# Mutating a minibinder against a CULT domain-containing protein

The target was a CULT domain-containing protein from Desulfobacterales.

Target sequence: MTDAPVTALLLKTKPEGPDSHPQSETVEQEIEAESWYICRNCRQKLTQPSHRTAIQGSHIHTFANPSGIVFEIACFNYAQGYSFLGPPSTEFAWFAGHSWRIVICAACLMHVGWLFTSRNGTVFFGLITDRLSIST

Starting binder sequence: NGLFERNEPWIREVQKRLLKEKGVEMSDEEIEEFIEENRELMKDVLNNMSPGRKVPTKEEIEEAIDEYLDLMLERARRQQ

Predicted structure:
Amino acid sequence: MTDAPVTALLLKTKPEGPDSHPQSETVEQEIEAESWYICRNCRQKLTQPSHRTAIQGSHIHTFANPSGIVFEIACFNYAQGYSFLGPPSTEFAWFAGHSWRIVICAACLMHVGWLFTSRNGTVFFGLITDRLSIST
Amino acid sequence: NGLFERNEPWIREVQKRLLKEKGVEMSDEEIEEFIEENRELMKDVLNNMSPGRKVPTKEEIEEAIDEYLDLMLERARRQQ
Repeated sequence: MTDAPVTALLLKTKPEGPDSHPQSETVEQEIEAESWYICRNCRQKLTQPSHRTAIQGSHIHTFANPSGIVFEIACFNYAQGYSFLGPPSTEFAWFAGHSWRIVICAACLMHVGWLFTSRNGTVFFGLITDRLSIST
Repeated sequence: NGLFERNEPWIREVQKRLLKEKGVEMSDEEIEEFIEENRELMKDVLNNMSPGRKVPTKEEIEEAIDEYLDLMLERARRQQ
């Protein structure tokens, strides 16, 4: 189990140790089973690397709110273990043409991001990377 | 200072009023302790609820507080 910052894991994917020998194969690709992005506060399972998605060409987005607080979010097409807070709200500048809805951890209630819904109904989750950890 | 800090006295009074309207079996002192125990969660959500440039109205803030208190009360019941 690693507690590395999610941003580092999302940007840098160096899975191999220094002495790993790539084989002439043979071997079935070992997929890291059961990796989860979890709530950093309470370890609630929220999503998995297989659900990462690119929005407007990027999986990672960095935004500031009017108070200058910077958020880095990672985009996913699926999440679990959350609750909504409040109804969907009107469009805003981060993602043109999208409404947003607050997403909190269902277990500890920490704010973990937003659900964004486009005008045609397509959705994605923007989860705040500082509020996630990865667990295997 | 964000929205929470600029409005904390009002936000505290809203929480007290809503908790009493919800019929919680808590003394005034227990209500104050509940609000203080959850202060950082409430501060975080209210300071960051609007991604982008939109400033929430007082009605939107009160609705968020109302729903968040329901979730906090539900969590407290499950942990008993």

All structures and effects on binding were predicted by computer, and none was measured.

## 1. Leu41→Met

Leu41→Met weakened the predicted interaction with the target. In the binder's second helix, either side chain rested against target Leu109, and binder Asn48 gained contact with target His111. Since the hydrophobic partner was unchanged, compact, branched leucine may simply have fitted better than flexible methionine. The starting design remained the running best.

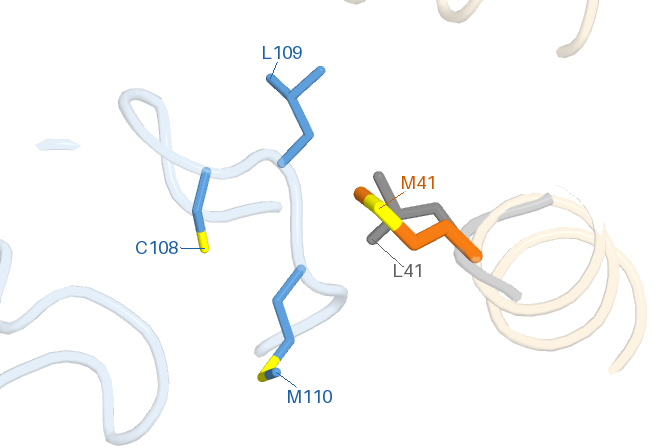
Leu41→Met beside target Cys108, Leu109 and Met110, with the old side chain gray, the new one orange and target residues blue. The close-ups each come from a single predicted structure, whose polar contacts are dashed; only those that persist from model to model count as bonds in the text.

## 2. Leu41→Lys

Leu41→Lys was classed as strongly affinity-reducing in the prediction. Lysine still reached target Leu109, but brought a charge to a hydrophobic contact, probably explaining why it fared worse than methionine. Binder Ser50 also lost target Trp100, and binder Arg75 moved its hydrogen bond from the backbone of target Cys108 to that of Ala107.

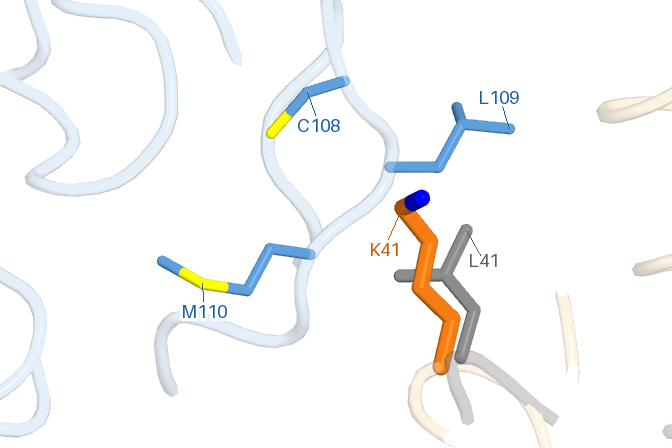
Leu41→Lys with target Cys108, Leu109 and Met110.

## 3. Asn47→Glu + Pro51→Leu

For Asn47→Glu + Pro51→Leu, binding was expected to fall sharply. Binder position 47, in the second helix, only grazed target Asn65 before and after. Pro51, in the following loop, had nestled among target Trp94, Trp100 and Trp114; leucine gave up Trp94 and met Asn65 instead.

Binder Glu67 gained target Leu85, but binder Asn48 lost target Phe71, and the Ser50 contact and Arg75 hydrogen bond also disappeared. Poorer seating among the tryptophans was a plausible cause, though neither mutation was tested alone.

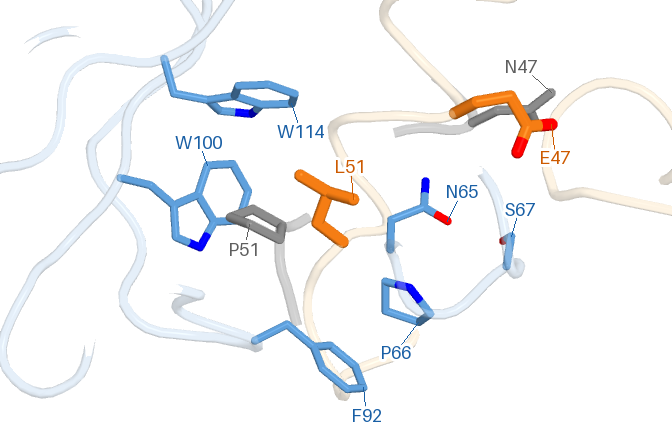
Asn47→Glu + Pro51→Leu near target Asn65, Trp100 and Trp114, with the old binder overlaid on the new pose.

## 4. Gly52→His

Here Gly52→His lowered predicted binding greatly. This binder loop glycine had only brushed target Asn65, Pro66 and Trp94. Histidine lay against target Phe92 and Ala93 and hydrogen-bonded to the Phe92 backbone, while the backbone of binder Asn47 gained a hydrogen bond to target Asn65. These gains did not explain the decline; perhaps the loop needed glycine's small size or backbone freedom.

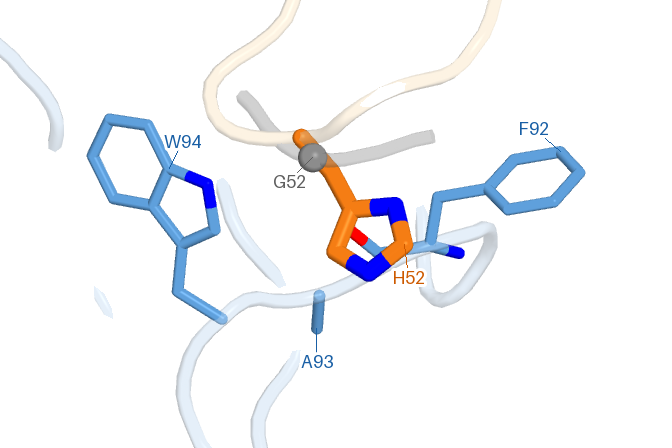
Gly52→His with target Phe92, Ala93 and Trp94.

## 5. Leu41→Met + Val45→Met

Leu41→Met + Val45→Met weakened the modelled interaction. Both second-helix positions kept their partners, target Leu109 for position 41 and Leu85 for position 45, so the longer side chains found nothing new. Met41 had already been unfavorable alone, and Met45 did not rescue it.

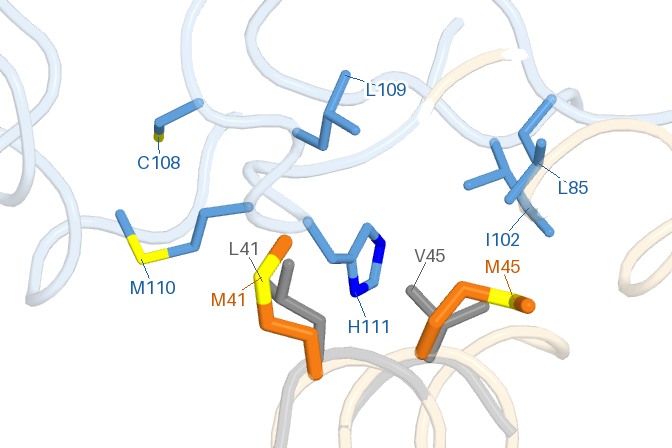
Leu41→Met + Val45→Met with target residues including Leu85, Leu109 and His111.

## 6. Met49→Phe + Tyr68→Trp

The predicted classification of Met49→Phe + Tyr68→Trp was strongly affinity-reducing. Binder Met49, in the loop, had touched target Ile102. Tyr68, in the third helix, had covered target Leu85, Ile104 and Leu109 while hydrogen-bonding to the Leu109 backbone.

The mutant could not be placed reliably on the target, so its contacts were unknown. Larger rings may have crowded this hydrophobic surface, and tryptophan lacks tyrosine's hydroxyl, but either mutation could have been responsible.

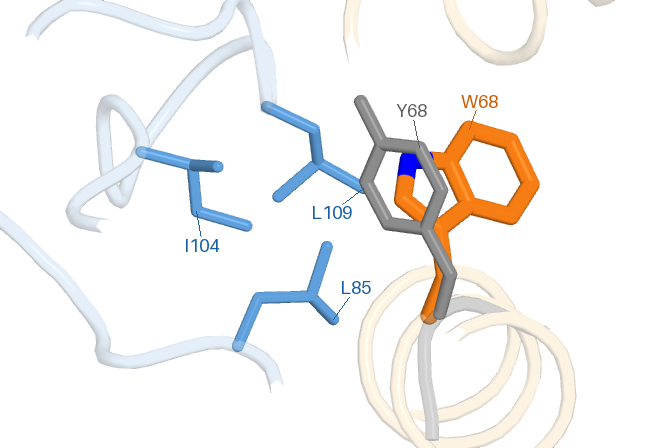
Tyr68→Trp with target Leu85, Ile104 and Leu109.

## 7. Asp44→Ser + Met72→Ile

For Asp44→Ser + Met72→Ile, the model expected a steep drop in binding. Asp44, in the binder's second helix, had formed a salt bridge with target Arg131, which serine reduced to a hydrogen bond. In the third helix, Ile72 kept methionine's contact with target Leu109. Binder Asn48 and Glu67 picked up target His111 and Leu85, respectively, while Ser50 lost Trp100. The missing charge pair was the likelier cause, although this mutant did not isolate it.

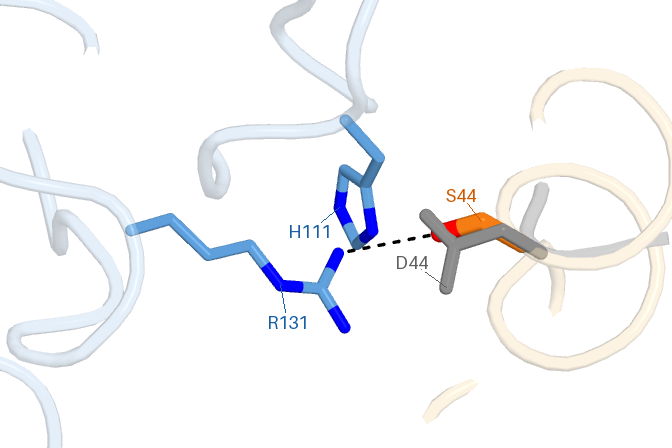
Asp44→Ser with target His111 and Arg131.

## 8. Gly52→Leu + Glu63→Asp

Here Gly52→Leu + Glu63→Asp lowered computed binding. Despite its bulk, binder Leu52 only skimmed target Pro66 and Phe92. In the third helix, Glu63 had leaned on target Pro87, whereas the shorter aspartate held no consistent contact. Binder Glu67 gained target Leu85, and Ser50 lost Trp100. Both replacing the loop glycine and shortening residue 63 may have contributed.

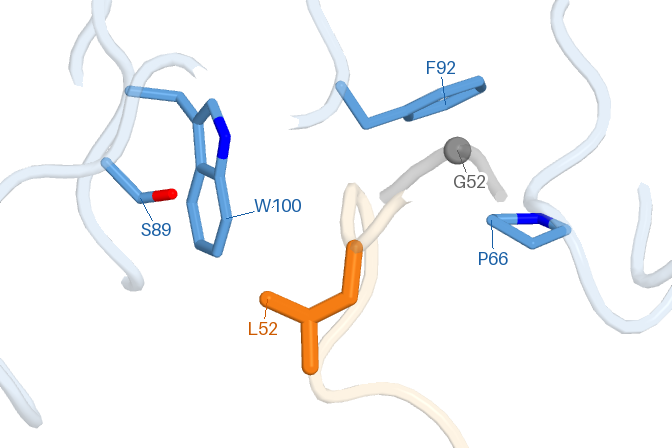
Gly52→Leu near target Pro66, Phe92 and Trp100, with the old binder overlaid on the new pose.

## 9. Asp44→Glu + Pro51→Gln

Asp44→Glu + Pro51→Gln severely weakened the predicted interaction. No trustworthy arrangement of the complex emerged, leaving the new contacts unknown. Glutamate kept the charge that had paired with target Arg131 but lengthened its reach, while glutamine replaced the rigid ring among the target's tryptophans with a flexible, polar chain. The latter seemed more disruptive, but the effects could not be separated.

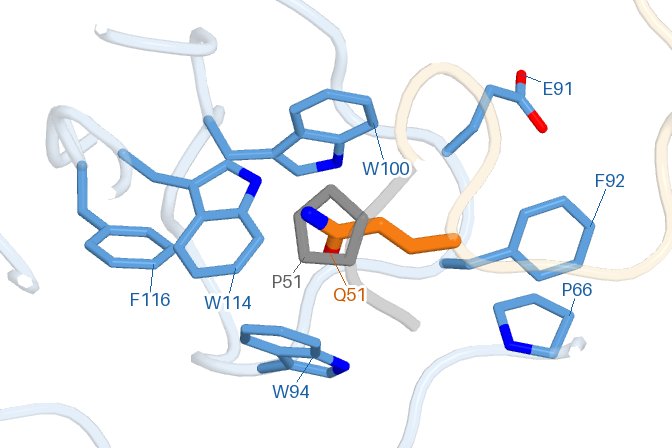
Pro51→Gln with target residues including Trp94, Trp100, Trp114 and Phe116.

## 10. Val55→Leu + Glu63→Arg

Val55→Leu + Glu63→Arg was classed as affinity-enhancing in the prediction. In the binder's loop, Val55 had made no lasting contact, whereas the longer leucine reached target Pro66. Arg63, like glutamate, lay against target Pro87.

Binder Ser50 lost target Trp100, but the backbones of binder Asn47 and Arg53 gained hydrogen bonds to target Asn65 and the Phe92 backbone, respectively. The added hydrophobic contact may have settled the loop, though neither mutation could claim sole credit. Both were carried forward in the new running best.

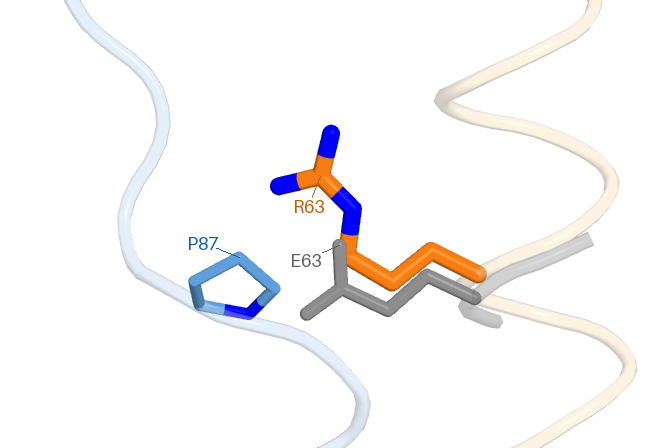
Glu63→Arg with target Pro87.

## 11. Pro51→Leu + Ala64→Leu

For Pro51→Leu + Ala64→Leu, binding was expected to hold about level. In the running best, binder Pro51 sat among target Trp94, Trp100, Trp114 and Phe116, with a backbone hydrogen bond to Trp94. This time leucine kept all those partners. In the third helix, Leu64 pressed against target Leu85, which alanine had scarcely reached.

Binder Asn48 and Glu67 gained contacts, but Val45 lost target His111, and Met49 lost both target Ile102 and its backbone hydrogen bond to Trp114. A gain at 64 may have offset a cost at 51. Neither mutation was kept.

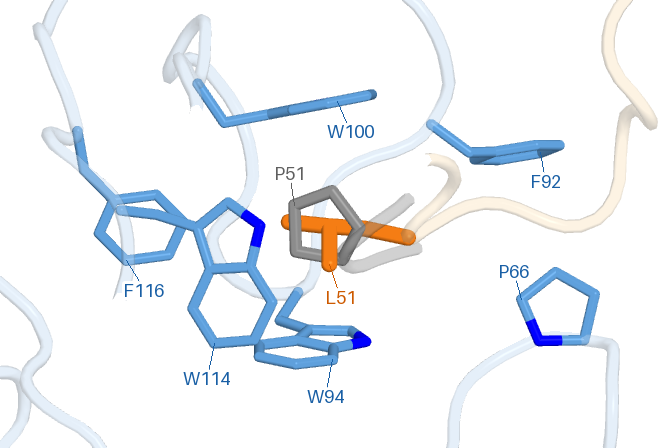
Pro51→Leu with target residues including Trp94, Trp100, Trp114 and Phe116.

## 12. Asn47→Thr + Tyr68→Leu

Here Asn47→Thr + Tyr68→Leu lowered predicted binding substantially. Binder Thr47 preserved the backbone hydrogen bond to target Asn65. Leu68, however, hardly reached target Leu85 and Ile104 and lost tyrosine's hydrogen bond to the Leu109 backbone. Binder Val45 and Glu67 also lost contact with target His111 and Gly86, respectively. This pointed toward position 68, where hydrophobicity apparently could not replace a long ring with a polar tip.

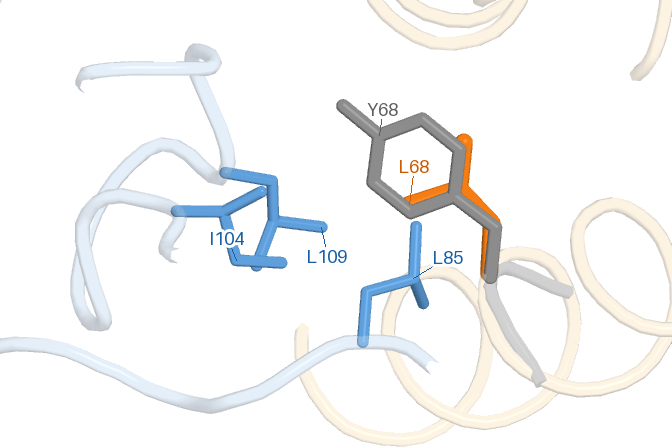
Tyr68→Leu with target Leu85, Ile104 and Leu109.

## 13. Asp44→Thr

Asp44→Thr weakened the computed interaction. The binder's salt bridge to target Arg131 gave way to glancing contacts with His111 and Arg131. As a lone mutation, it supported the inference from the serine mutant that a neutral hydroxyl was a poor substitute for aspartate's charge.

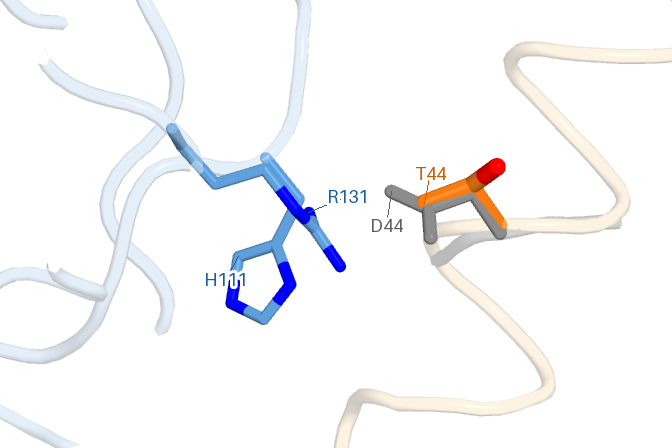
Asp44→Thr with target His111 and Arg131.

## 14. Arg75→Trp

The prediction classed Arg75→Trp as affinity-reducing. Late in the binder's third helix, arginine had touched target Leu109 and hydrogen-bonded to the Cys108 backbone. Tryptophan kept Leu109 but bonded to the Ala107 backbone instead. The contacts alone did not explain the loss, although the bulky ring may have fitted this target loop less comfortably.

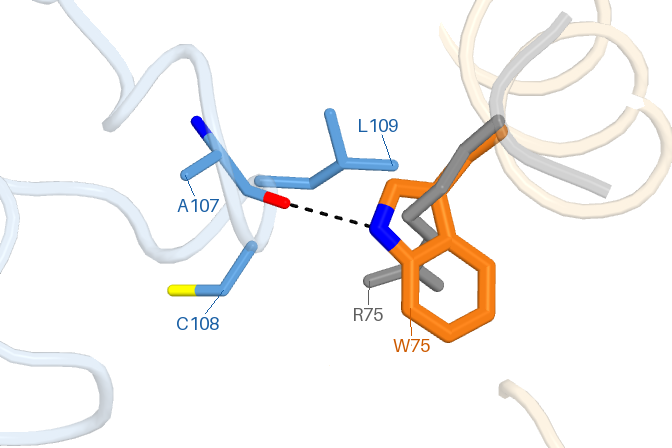
Arg75→Trp with target Ala107, Cys108 and Leu109.

## 15. Arg63→Glu + Arg75→His

For Arg63→Glu + Arg75→His, the model expected little change in binding. The restored binder Glu63 still met target Pro87. His75 kept target Leu109 and, like tryptophan, bonded to the Ala107 backbone, while binder Leu71 lost Leu109.

Switching hydrogen-bond partners was therefore not necessarily costly. Unless the mutations offset each other, charge at 63 mattered little, hinting that Leu55 had driven the earlier gain. The running best kept both arginines.

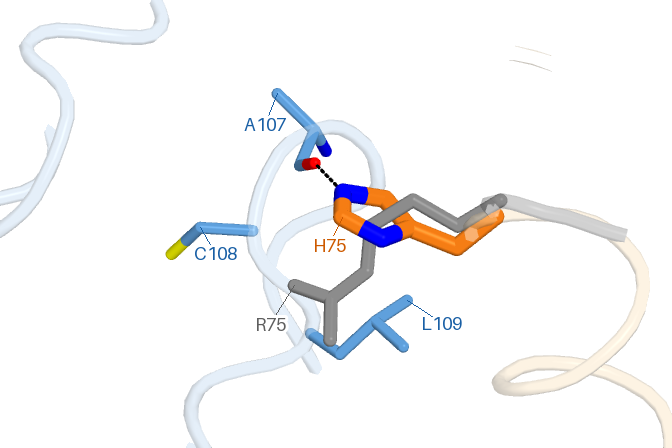
Arg75→His with target Ala107, Cys108 and Leu109.

## 16. Pro51→Ser

Here Pro51→Ser lowered modelled binding sharply. Serine still touched target Trp94 and Trp100 but lost Trp114, Phe116 and the hydrogen bond to the Trp94 backbone. Backbone hydrogen bonds from binder Met49 and Arg53 vanished too, as did Val45's contact with target His111.

New contacts from binder Asn48 to target His111 and from Arg75 to Cys108 did not compensate. A small polar residue probably underfilled the aromatic pocket and loosened the surrounding loop.

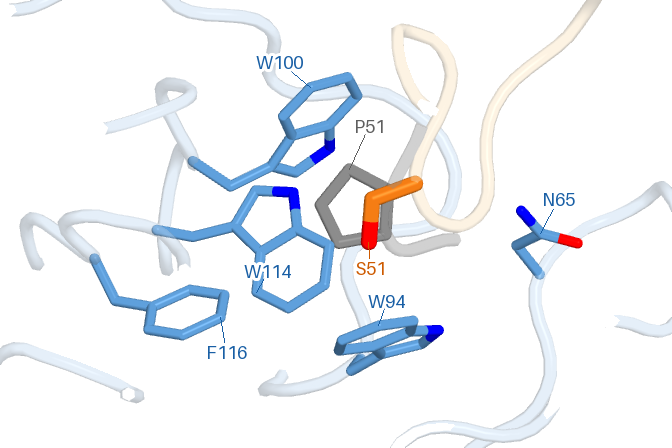
Pro51→Ser with target Asn65, Trp94, Trp100, Trp114 and Phe116.

## 17. Ala64→Val

Ala64→Val strengthened the predicted interaction. Where binder alanine had only grazed target Leu85, valine fitted against both Leu85 and Ile102, with no contact changes elsewhere. Its extra methyl groups probably filled a small hydrophobic gap. Leucine had also reached Leu85, but its pairing with Leu51 prevented a direct comparison. Val64 was carried forward.

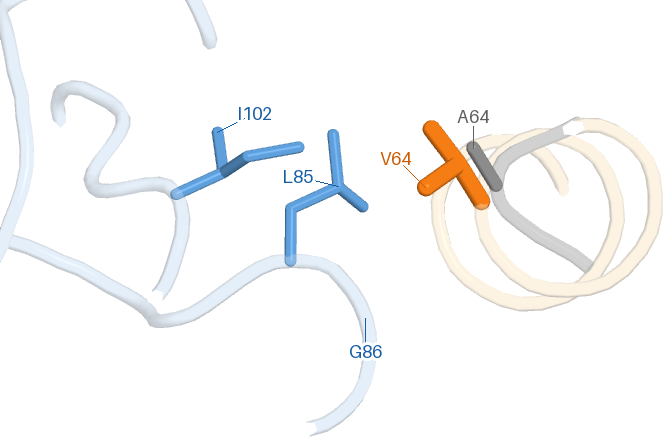
Ala64→Val with target Leu85, Gly86 and Ile102.

## The final design and what the target favors

The best design overall carried Val55→Leu + Glu63→Arg + Ala64→Val. It had a confidently modelled interface and was predicted to bind far better than the starting design.

Final binder sequence: NGLFERNEPWIREVQKRLLKEKGVEMSDEEIEEFIEENRELMKDVLNNMSPGRKLPTKEEIERVIDEYLDLMLERARRQQ

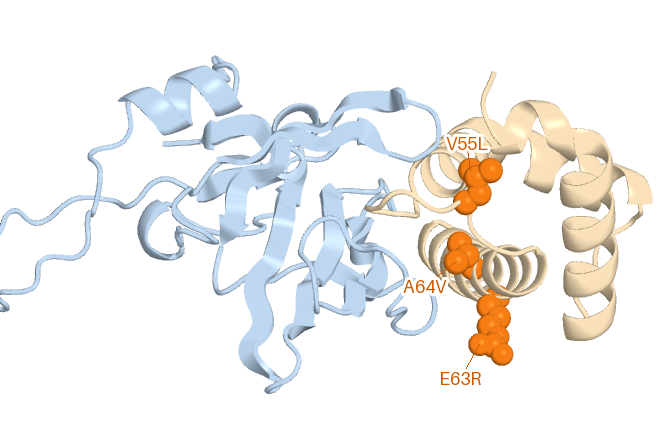
The final complex, with the target pale blue, the binder pale orange and side chains that differ from the start as orange spheres.

The predictions favored a binder loop with Pro51 seated among target Trp94, Trp100, Trp114 and Phe116, glycine at 52, and Leu55 reaching target Pro66. Leucine at 51 was tolerated in only one of its pairings, and mutants with polar residues there fared badly.

Across the target's Leu85, Ile102, Ile104 and Leu109 surface, they favored closely fitting hydrophobic side chains: binder Leu41, Val45, Met49 and Val64, with Tyr68 supplying both a ring and a hydrogen bond. Around it, they favored aspartate at 44 opposite target Arg131, a long side chain of either charge at 63, and arginine, or possibly histidine, at 75.

The predictions argued against methionine or lysine at 41, removing the charge at 44, bulk at 52 and tryptophan at 75. Replacing Tyr68 also looked unfavorable, though it was only tried alongside other mutations.